Fitting a helical minibinder to a DUF2802 protein

A surface that mixes greasy patches with charged ones asks two things of a binder: cover the nonpolar groups, and give any charge that loses its water a suitable partner. The DUF2802 domain-containing protein from unclassified Candidatus Rokubacteria poses this problem with a helix rich in leucine and alanine, several arginine-bearing helices, and a tail full of glycine and proline.

The target sequence: MTRPGLYLIALAVLLSSGAAWGADTLGDRAAAIERASTEPDGMRVVLGHISRKLAIPVEKLRTEHQQIGLGWGDLFIAHRLAKETRLTVEQLAGELRSGRTWDEIARAHKVDPAPLIVEIQQSQDAIDRRAEDKSPNPMTLSGPGPGQPSASGLGGAGPQRRY

The starting binder, 84 residues arranged in two helices: SLLEALFEALFEATWDALSNIFNDEFENRMREEEARSDALGSGAYTEATYEAAVEEYNRFAKEFKREMREDFRRMRREVERALQ

Co-folded model of the target and the binder:
């Protein structure tokens, strides 16, 4: 695939996408991502997504999660806002701990939360697709939890078909 | 200039679309590698190999974005010459 051809395909996909708007908040998006991080293998998927989406090394995100004490959803929002402000993640965490919502913090620093909510919803959707593929489904009961006798599915009927 | 602003906006929109495509491809690849590891019982798919793949992706994405920005700047210059 040539690079100009790839650019045209990407633009065509973008132009064919519909806008989806809801009465969401940044806090709602952070909570959804945090919930996804608690699913089986969810922390790995969420951490990897944040790292790739924001171009932040995994180890930096892990260290910040541990040292600053933000949950993964809040850490995502904090880094995203830090890119548009002169504030550090630590400063943004302090504002959150003072009782302000992410939407209030964003507006106080002249960042419109609406486009960010849409962007992070796309991230939530991608994370949720990955988490759903990790869950058992009726067609692939071949990988049950401990003590499950029901590995009656097609059991490794092709490595890529585990979904 | 106005042309510069247009090409920067176009670059950002295109990168946003591409990064979503690349993300889906990355997740599909990781899903396939996990399934292969499970089927073989090899233990080759681990947290460490996943994190290494994320870091490899980040290196690729950084270089791709850099090259893409150069491509867009070249296209802008070609348009500037045509308008001269």
């Amino acid at each position: 695939m040539t690079r100009p051809g790839l650019y045209l395909i990407a633009l065509a996909v973008l132009l064919s996408s519909g806008a989806a708007w809801g009465a969401d908040t940044l806090g709602d998006r952070a909570a959804a991502i945090e919930r996804a991080s608690t699913e089986p293998d969810g922390m790995r998927v969420v951490l990897g997504h944040i790292s790739r989406k924001l171009a932040i090394p995994v180890e930096k995100l892990r260290t910040e999660h541990q040292q600053i004490g933000l949950g993964w959803g809040d850490l995502f929002i904090a880094h995203r806002l830090a890119k548009e402000t002169r504030l550090t993640v630590e400063q943004l965490a302090g504002e959150l701990r003072s009782g302000r919502t992410w939407d209030e913090i964003a507006r106080a620093h002249k960042v419109d939360p609406a486009p960010l909510i849409v962007e992070i919803q796309q991230s939530q959707d991608a994370i949720d697709r990955r988490a759903e593929d990790k869950s058992p489904n009726p067609m692939t009961l071949s990988g049950p939890g401990p003590g499950q006798p029901s590995a009656s599915g097609l059991g490794g009927a092709g490595p890529q078909r585990r979904y | 200039s106005l042309l510069e602003a247009l090409f920067e906006a176009l670059f950002e929109a295109t990168w946003d679309a591409l990064s979503n495509i690349f993300n889906d491809e990355f997740e599909n690849r990781m899903r396939e590698e996990e399934a292969r590891s499970d089927a073989l019982g090899s233990g080759a798919y681990t947290e460490a190999t996943y994190e290494a793949a994320v870091e490899e992706y980040n290196r690729f994405a950084k270089e791709f974005k850099r090259e893409m920005r150069e491509d867009f700047r070249r296209m802008r210059r070609e348009v500037e010459r045509a308008l001269q």

All structures and binding effects here are computed, not measured. Each mutant makes a swap in the binder and is compared with the parent sequence, meaning the best design up to that point.

1. F60W raises predicted affinity. Neither phenylalanine nor the larger tryptophan keeps a steady hold on the target from this position in the second helix. Elsewhere, binder N20 gains a hydrogen bond to target K53, while binder E47 loses its salt bridge to target R62. These contacts offer no clear explanation for the gain. W60 joins the parent sequence.

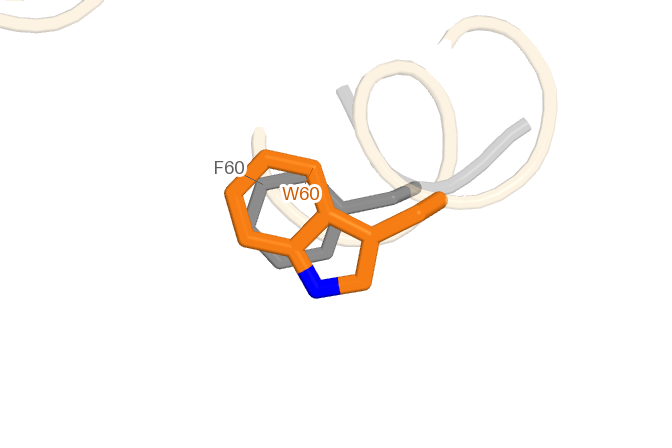
Binder swap F60W, with the old side chain gray and the new one orange; target residues, blue in close-ups, are too distant to appear here. These views use one predicted model apiece and draw its polar contacts as dashes; a bond that most other predictions lack is treated as absent in the text.

2. With D24Q, predicted affinity falls sharply. D24, in the binder's first helix, forms a salt bridge with target R129, and the mutant cannot be placed reliably on the target. Glutamine can still make hydrogen bonds but carries no charge, which suggests that polarity alone is not enough beside this arginine. The parent sequence keeps D24.

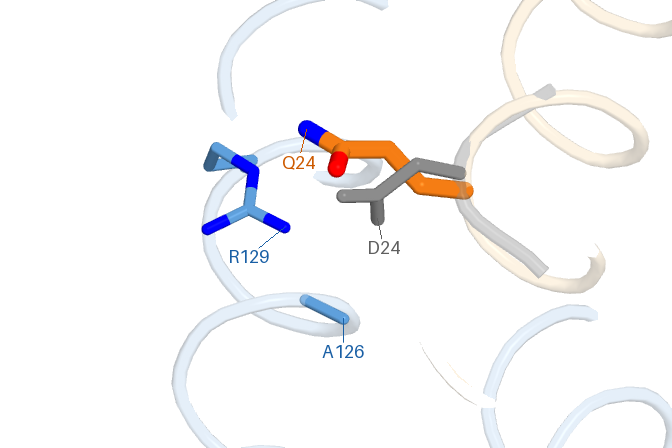
D24Q, overlaid on the parent's pose, with target A126 and R129.

3. R31K brings a large fall in predicted affinity. The binder's first-helix arginine lies against target D133 and pairs with its charge, despite the nearby positive target R130. Lysine preserves the charge, yet yields no dependable model of the complex. Arginine's broad, flat guanidinium group may offer packing and hydrogen bonding that lysine cannot match, and R31 stays.

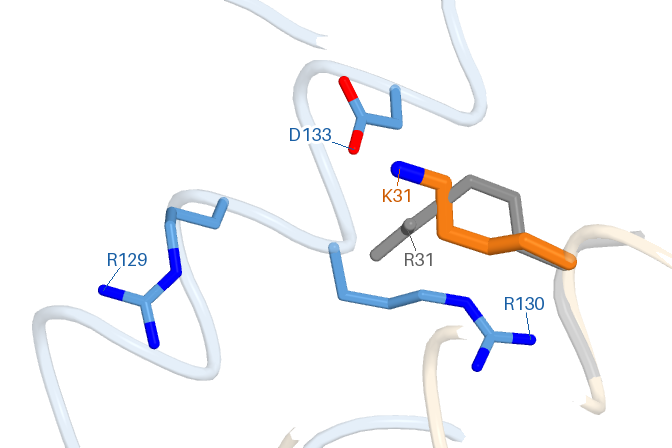
R31K, superimposed on the parent's pose, beside target R129, R130 and D133.

4. For F26L, predicted affinity drops steeply. The phenylalanine ring on the first helix rests against target R52, whereas the leucine mutant's placement is uncertain. Both side chains are hydrophobic, but only the aromatic one can offer arginine a cation–π interaction, a plausible reason for the difference. F26 is retained.

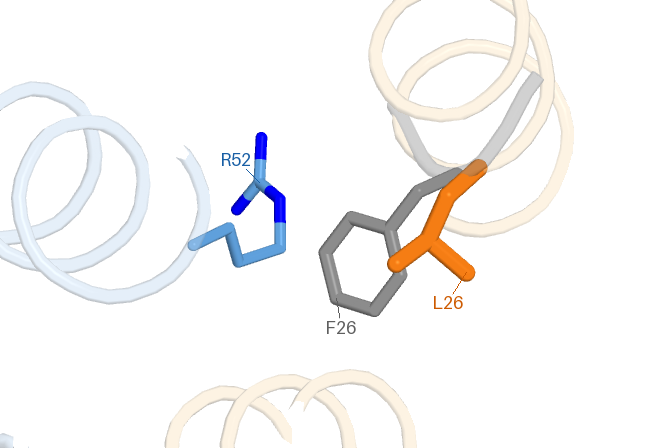
F26L and target R52, shown in the parent's pose.

5. Predicted affinity rises with M68I. Methionine in the second helix touches target Y7; the branched isoleucine reaches target R3 as well. The binder also shifts, bringing its A13 against target L14 and its F22 and F64 against target Y163, while its T14 leaves target Y7 and L11. The gain could come from the local fit or from this wider rearrangement. I68 is carried forward alongside W60.

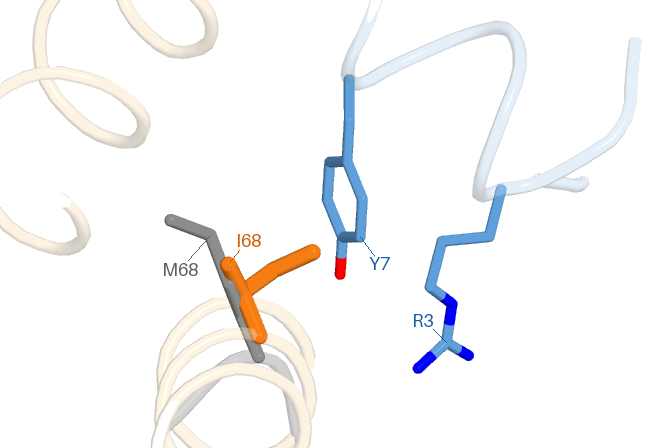
M68I with target R3 and Y7, the previous binder overlaid on the new pose.

6. W60Q sends predicted affinity far down. In the current parent sequence, W60 lies against Y163 in the target's tail. Glutamine only grazes target G147, Q148 and L154. The binder moves, separating its F22 from target Y163, its A13 from target L14 and its E25 from target R161. A large ring probably gives the tail a better resting surface than a polar amide does, and W60 remains.

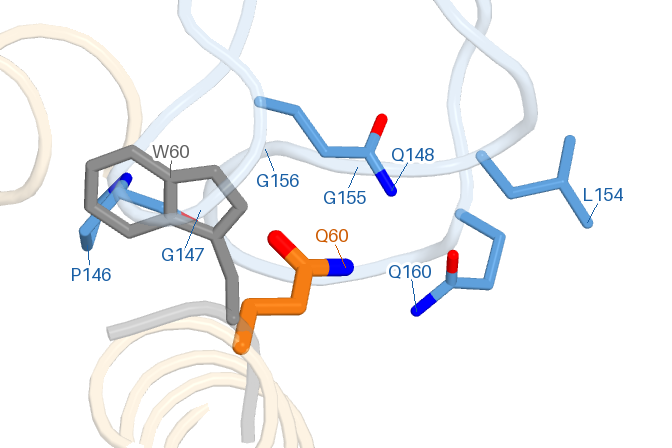
W60Q among target tail residues, including G147, Q148, L154 and Q160.

7. E51Y lifts predicted affinity. Glutamate on the second helix touches target V58 and forms a salt bridge with target R62. Tyrosine gives up that bridge, keeps the V58 contact and adds packing against target R44 and L47. Covering this patch with a ring seems to outweigh the lost charge pair, even though binder A13 parts from target L14 and binder E25 from target R161. Y51 enters the parent sequence.

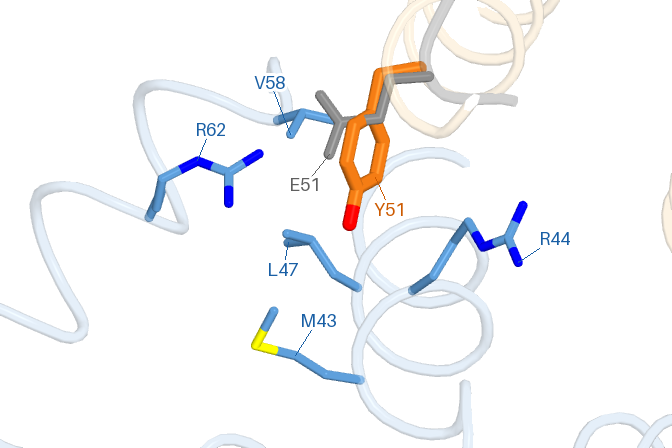
E51Y surrounded by target M43, R44, L47, V58 and R62.

8. N28A leaves predicted affinity about level. Neither asparagine nor alanine makes a lasting target contact from this first-helix position, so the amide appears dispensable. Binder A13 picks up target L14 and binder R31 settles against target R130, without a clear net benefit. The swap is not adopted.

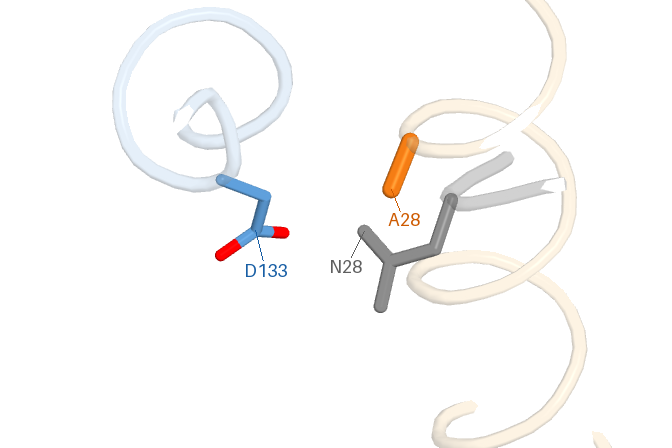
N28A shown with target D133.

9. After E27I, predicted affinity falls a long way. The first-helix glutamate forms salt bridges with target R52 and R130. Isoleucine touches target A126 and R130 but cannot balance a positive charge, which is the likely cost. The binder also repositions, and among other changes its F64 loses target Y163. E27 stays.

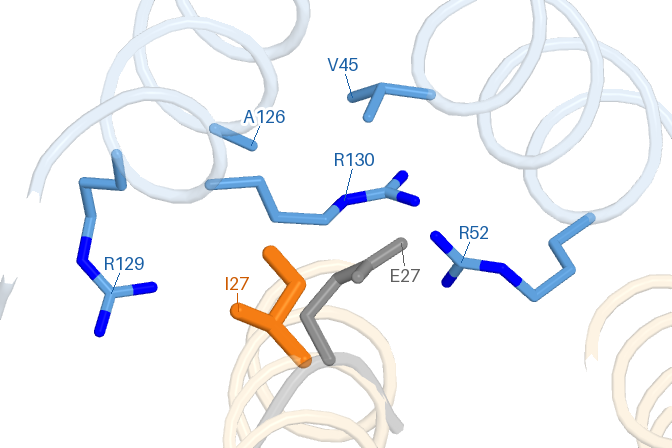
E27I amid target V45, R52, A126, R129 and R130.

10. Y50L lowers predicted affinity greatly. Tyrosine on the second helix lies along target R44, and with leucine there is no trustworthy bound arrangement to inspect. As at binder position 26, a flat ring may suit the neighboring arginine better than a branched aliphatic group. The parent sequence holds on to Y50.

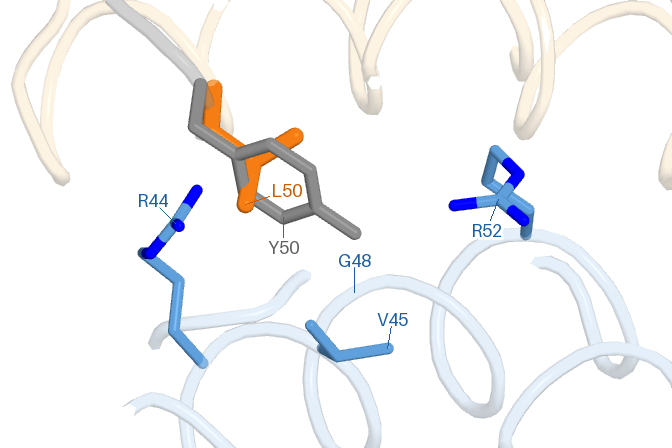
Y50L near target R44, V45, G48 and R52.

11. With E27D, predicted affinity is essentially unchanged. The shorter aspartate keeps the salt bridge to target R52 and still touches target R130, though it no longer bridges to it. Nearby, binder N23 loses its hydrogen bond to target H49 and gains packing on target R52. Read alongside E27I, this suggests that negative charge matters more here than exact reach. Glutamate remains in place.

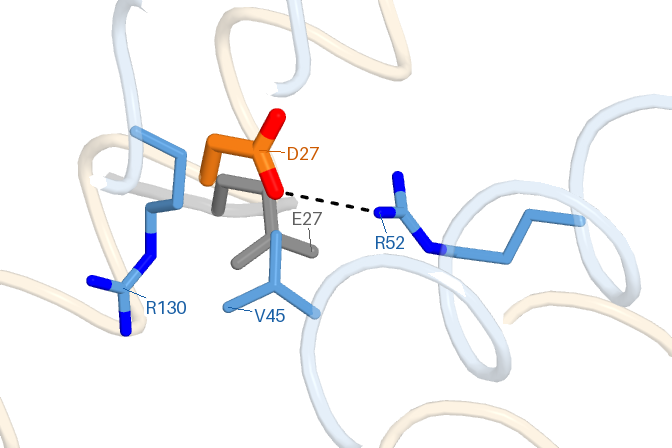
E27D alongside target V45, R52 and R130.

12. I68D causes a steep fall in predicted affinity. Isoleucine sits against target R3 and Y7, but the binder shifts so that aspartate pairs with target R52 and R130 instead. Binder D16, A17 and L18 lose their contacts with target K53, L14 and A10, respectively. Methionine and isoleucine both offer target Y7 a nonpolar surface, and a small charged group apparently cannot fill that role. I68 is kept.

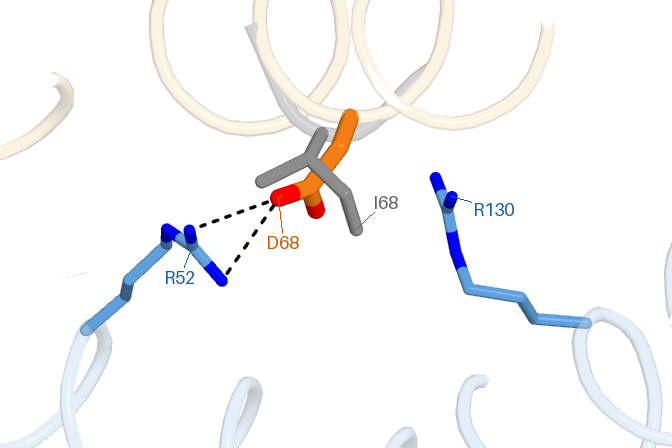
I68D with target R52 and R130, the parent binder superimposed on the new pose.

13. D71Y reduces predicted affinity. Aspartate on the second helix forms a salt bridge with target R3 and both touches and hydrogen-bonds to target Y7. Tyrosine finds no consistent partner, and the binder moves, drawing its A17 away from target A10 and L14 and its L18 from target L6. The short acid probably helps align this end of the interface, and it stays.

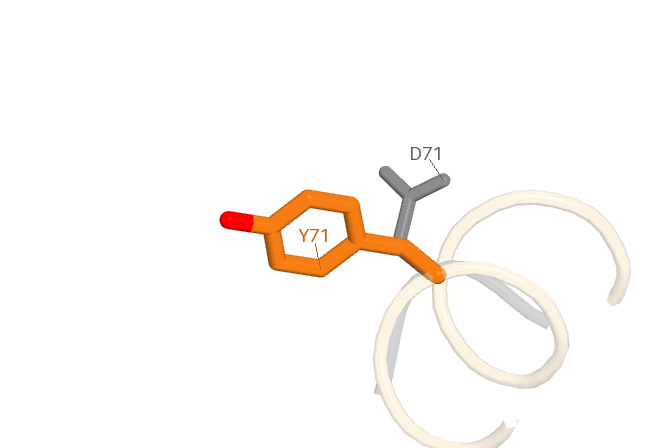
D71Y, with the parent binder overlaid on the new pose and no target residue near enough to draw.

14. Predicted affinity falls heavily with V54Q. Valine on the second helix nestles against target G48, R52 and V58, while the glutamine mutant has no convincing docked position. Glycine lets a neighboring helix come very close, so a longer, polar side chain may simply not fit there. The parent sequence retains V54.

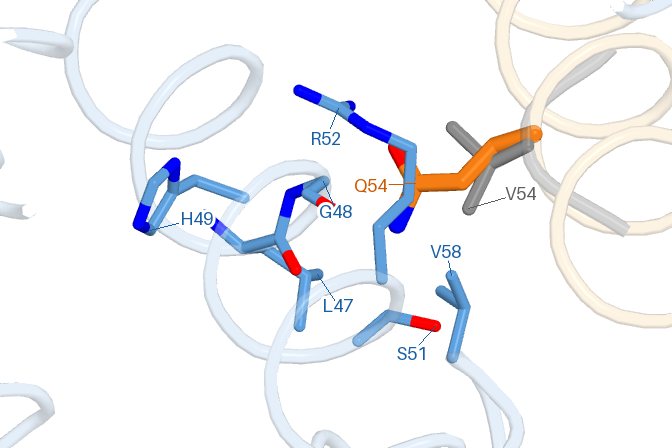
V54Q placed in the parent's pose, with target residues including G48, R52 and V58.

15. T14I makes little difference to predicted affinity. Threonine on the first helix touches target Y7, whereas isoleucine meets target A10 and L11. A nonpolar side chain suits this greasy helix, but it appears to exchange one patch of packing for another of similar worth. T14 stays.

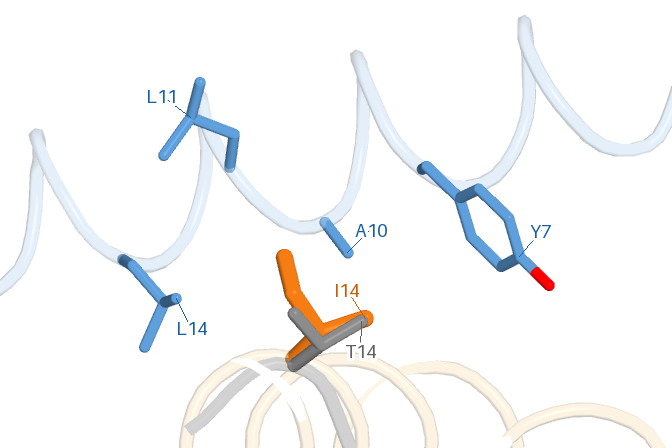
T14I facing target Y7, A10, L11 and L14.

16. Predicted affinity holds roughly steady with A13M. Alanine on the first helix only brushes target L14, and methionine does no more despite its length, as might be expected at the rim of an interface. Binder W60 loses target P159 and binder F72 loses target Y7, with no evident penalty. The swap is not carried forward.

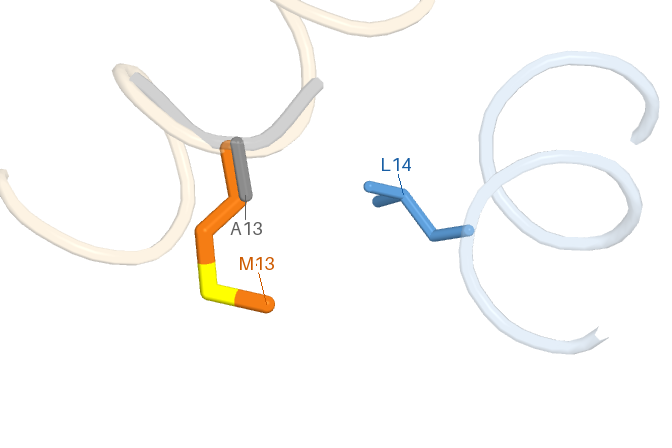
A13M next to target L14.

17. D24R cuts predicted affinity severely. The salt bridge to target R129 gives way to a close approach between positive charges. The binder shifts, gaining contacts through its I68 and M75 but losing packing through its A17 and L18. Repulsion may contribute, although the neutral D24Q also fares badly, pointing to loss of the acid as the shared cause. D24 is retained.

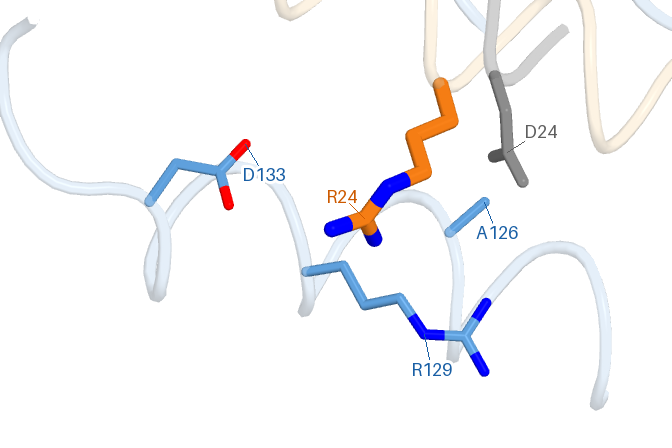
D24R with target A126, R129 and D133.

The best design overall combines E51Y + F60W + M68I. Its predicted affinity is far above that of the starting binder, and its interface is modelled with confidence.

Its sequence: SLLEALFEALFEATWDALSNIFNDEFENRMREEEARSDALGSGAYTEATYYAAVEEYNRWAKEFKREIREDFRRMRREVERALQ

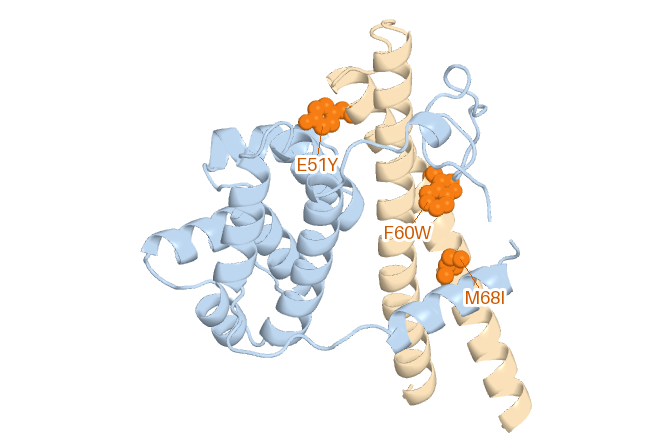
The whole final complex, with the target pale blue, the binder pale orange and the side chains that differ from the start as orange spheres.

The predictions favor a binder whose first helix answers the target's charges. That means an acid at binder position 24 facing target R129, glutamate or aspartate at 27 facing target R52, and arginine at 31 facing target D133. Aromatic rings are favored against the target's arginines too, with binder F26 on target R52 and binder Y50 and Y51 on target R44.

Along the rest of the second helix, the preferred side chains are a compact valine at 54 against target G48, tryptophan at 60 beside the target's tail, and isoleucine at 68 with aspartate at 71 to engage target R3 and Y7. Binder positions 13, 14 and 28 tolerate the swaps tried, without clear gain.

The changes to avoid, by these predictions, are removing the negative charge at binder positions 24, 27 or 71, placing glutamine at 54 or 60, and putting an acid at 68. Even mild-looking swaps deserve caution: leucine does not stand in for the rings at 26 and 50, nor lysine for the arginine at 31.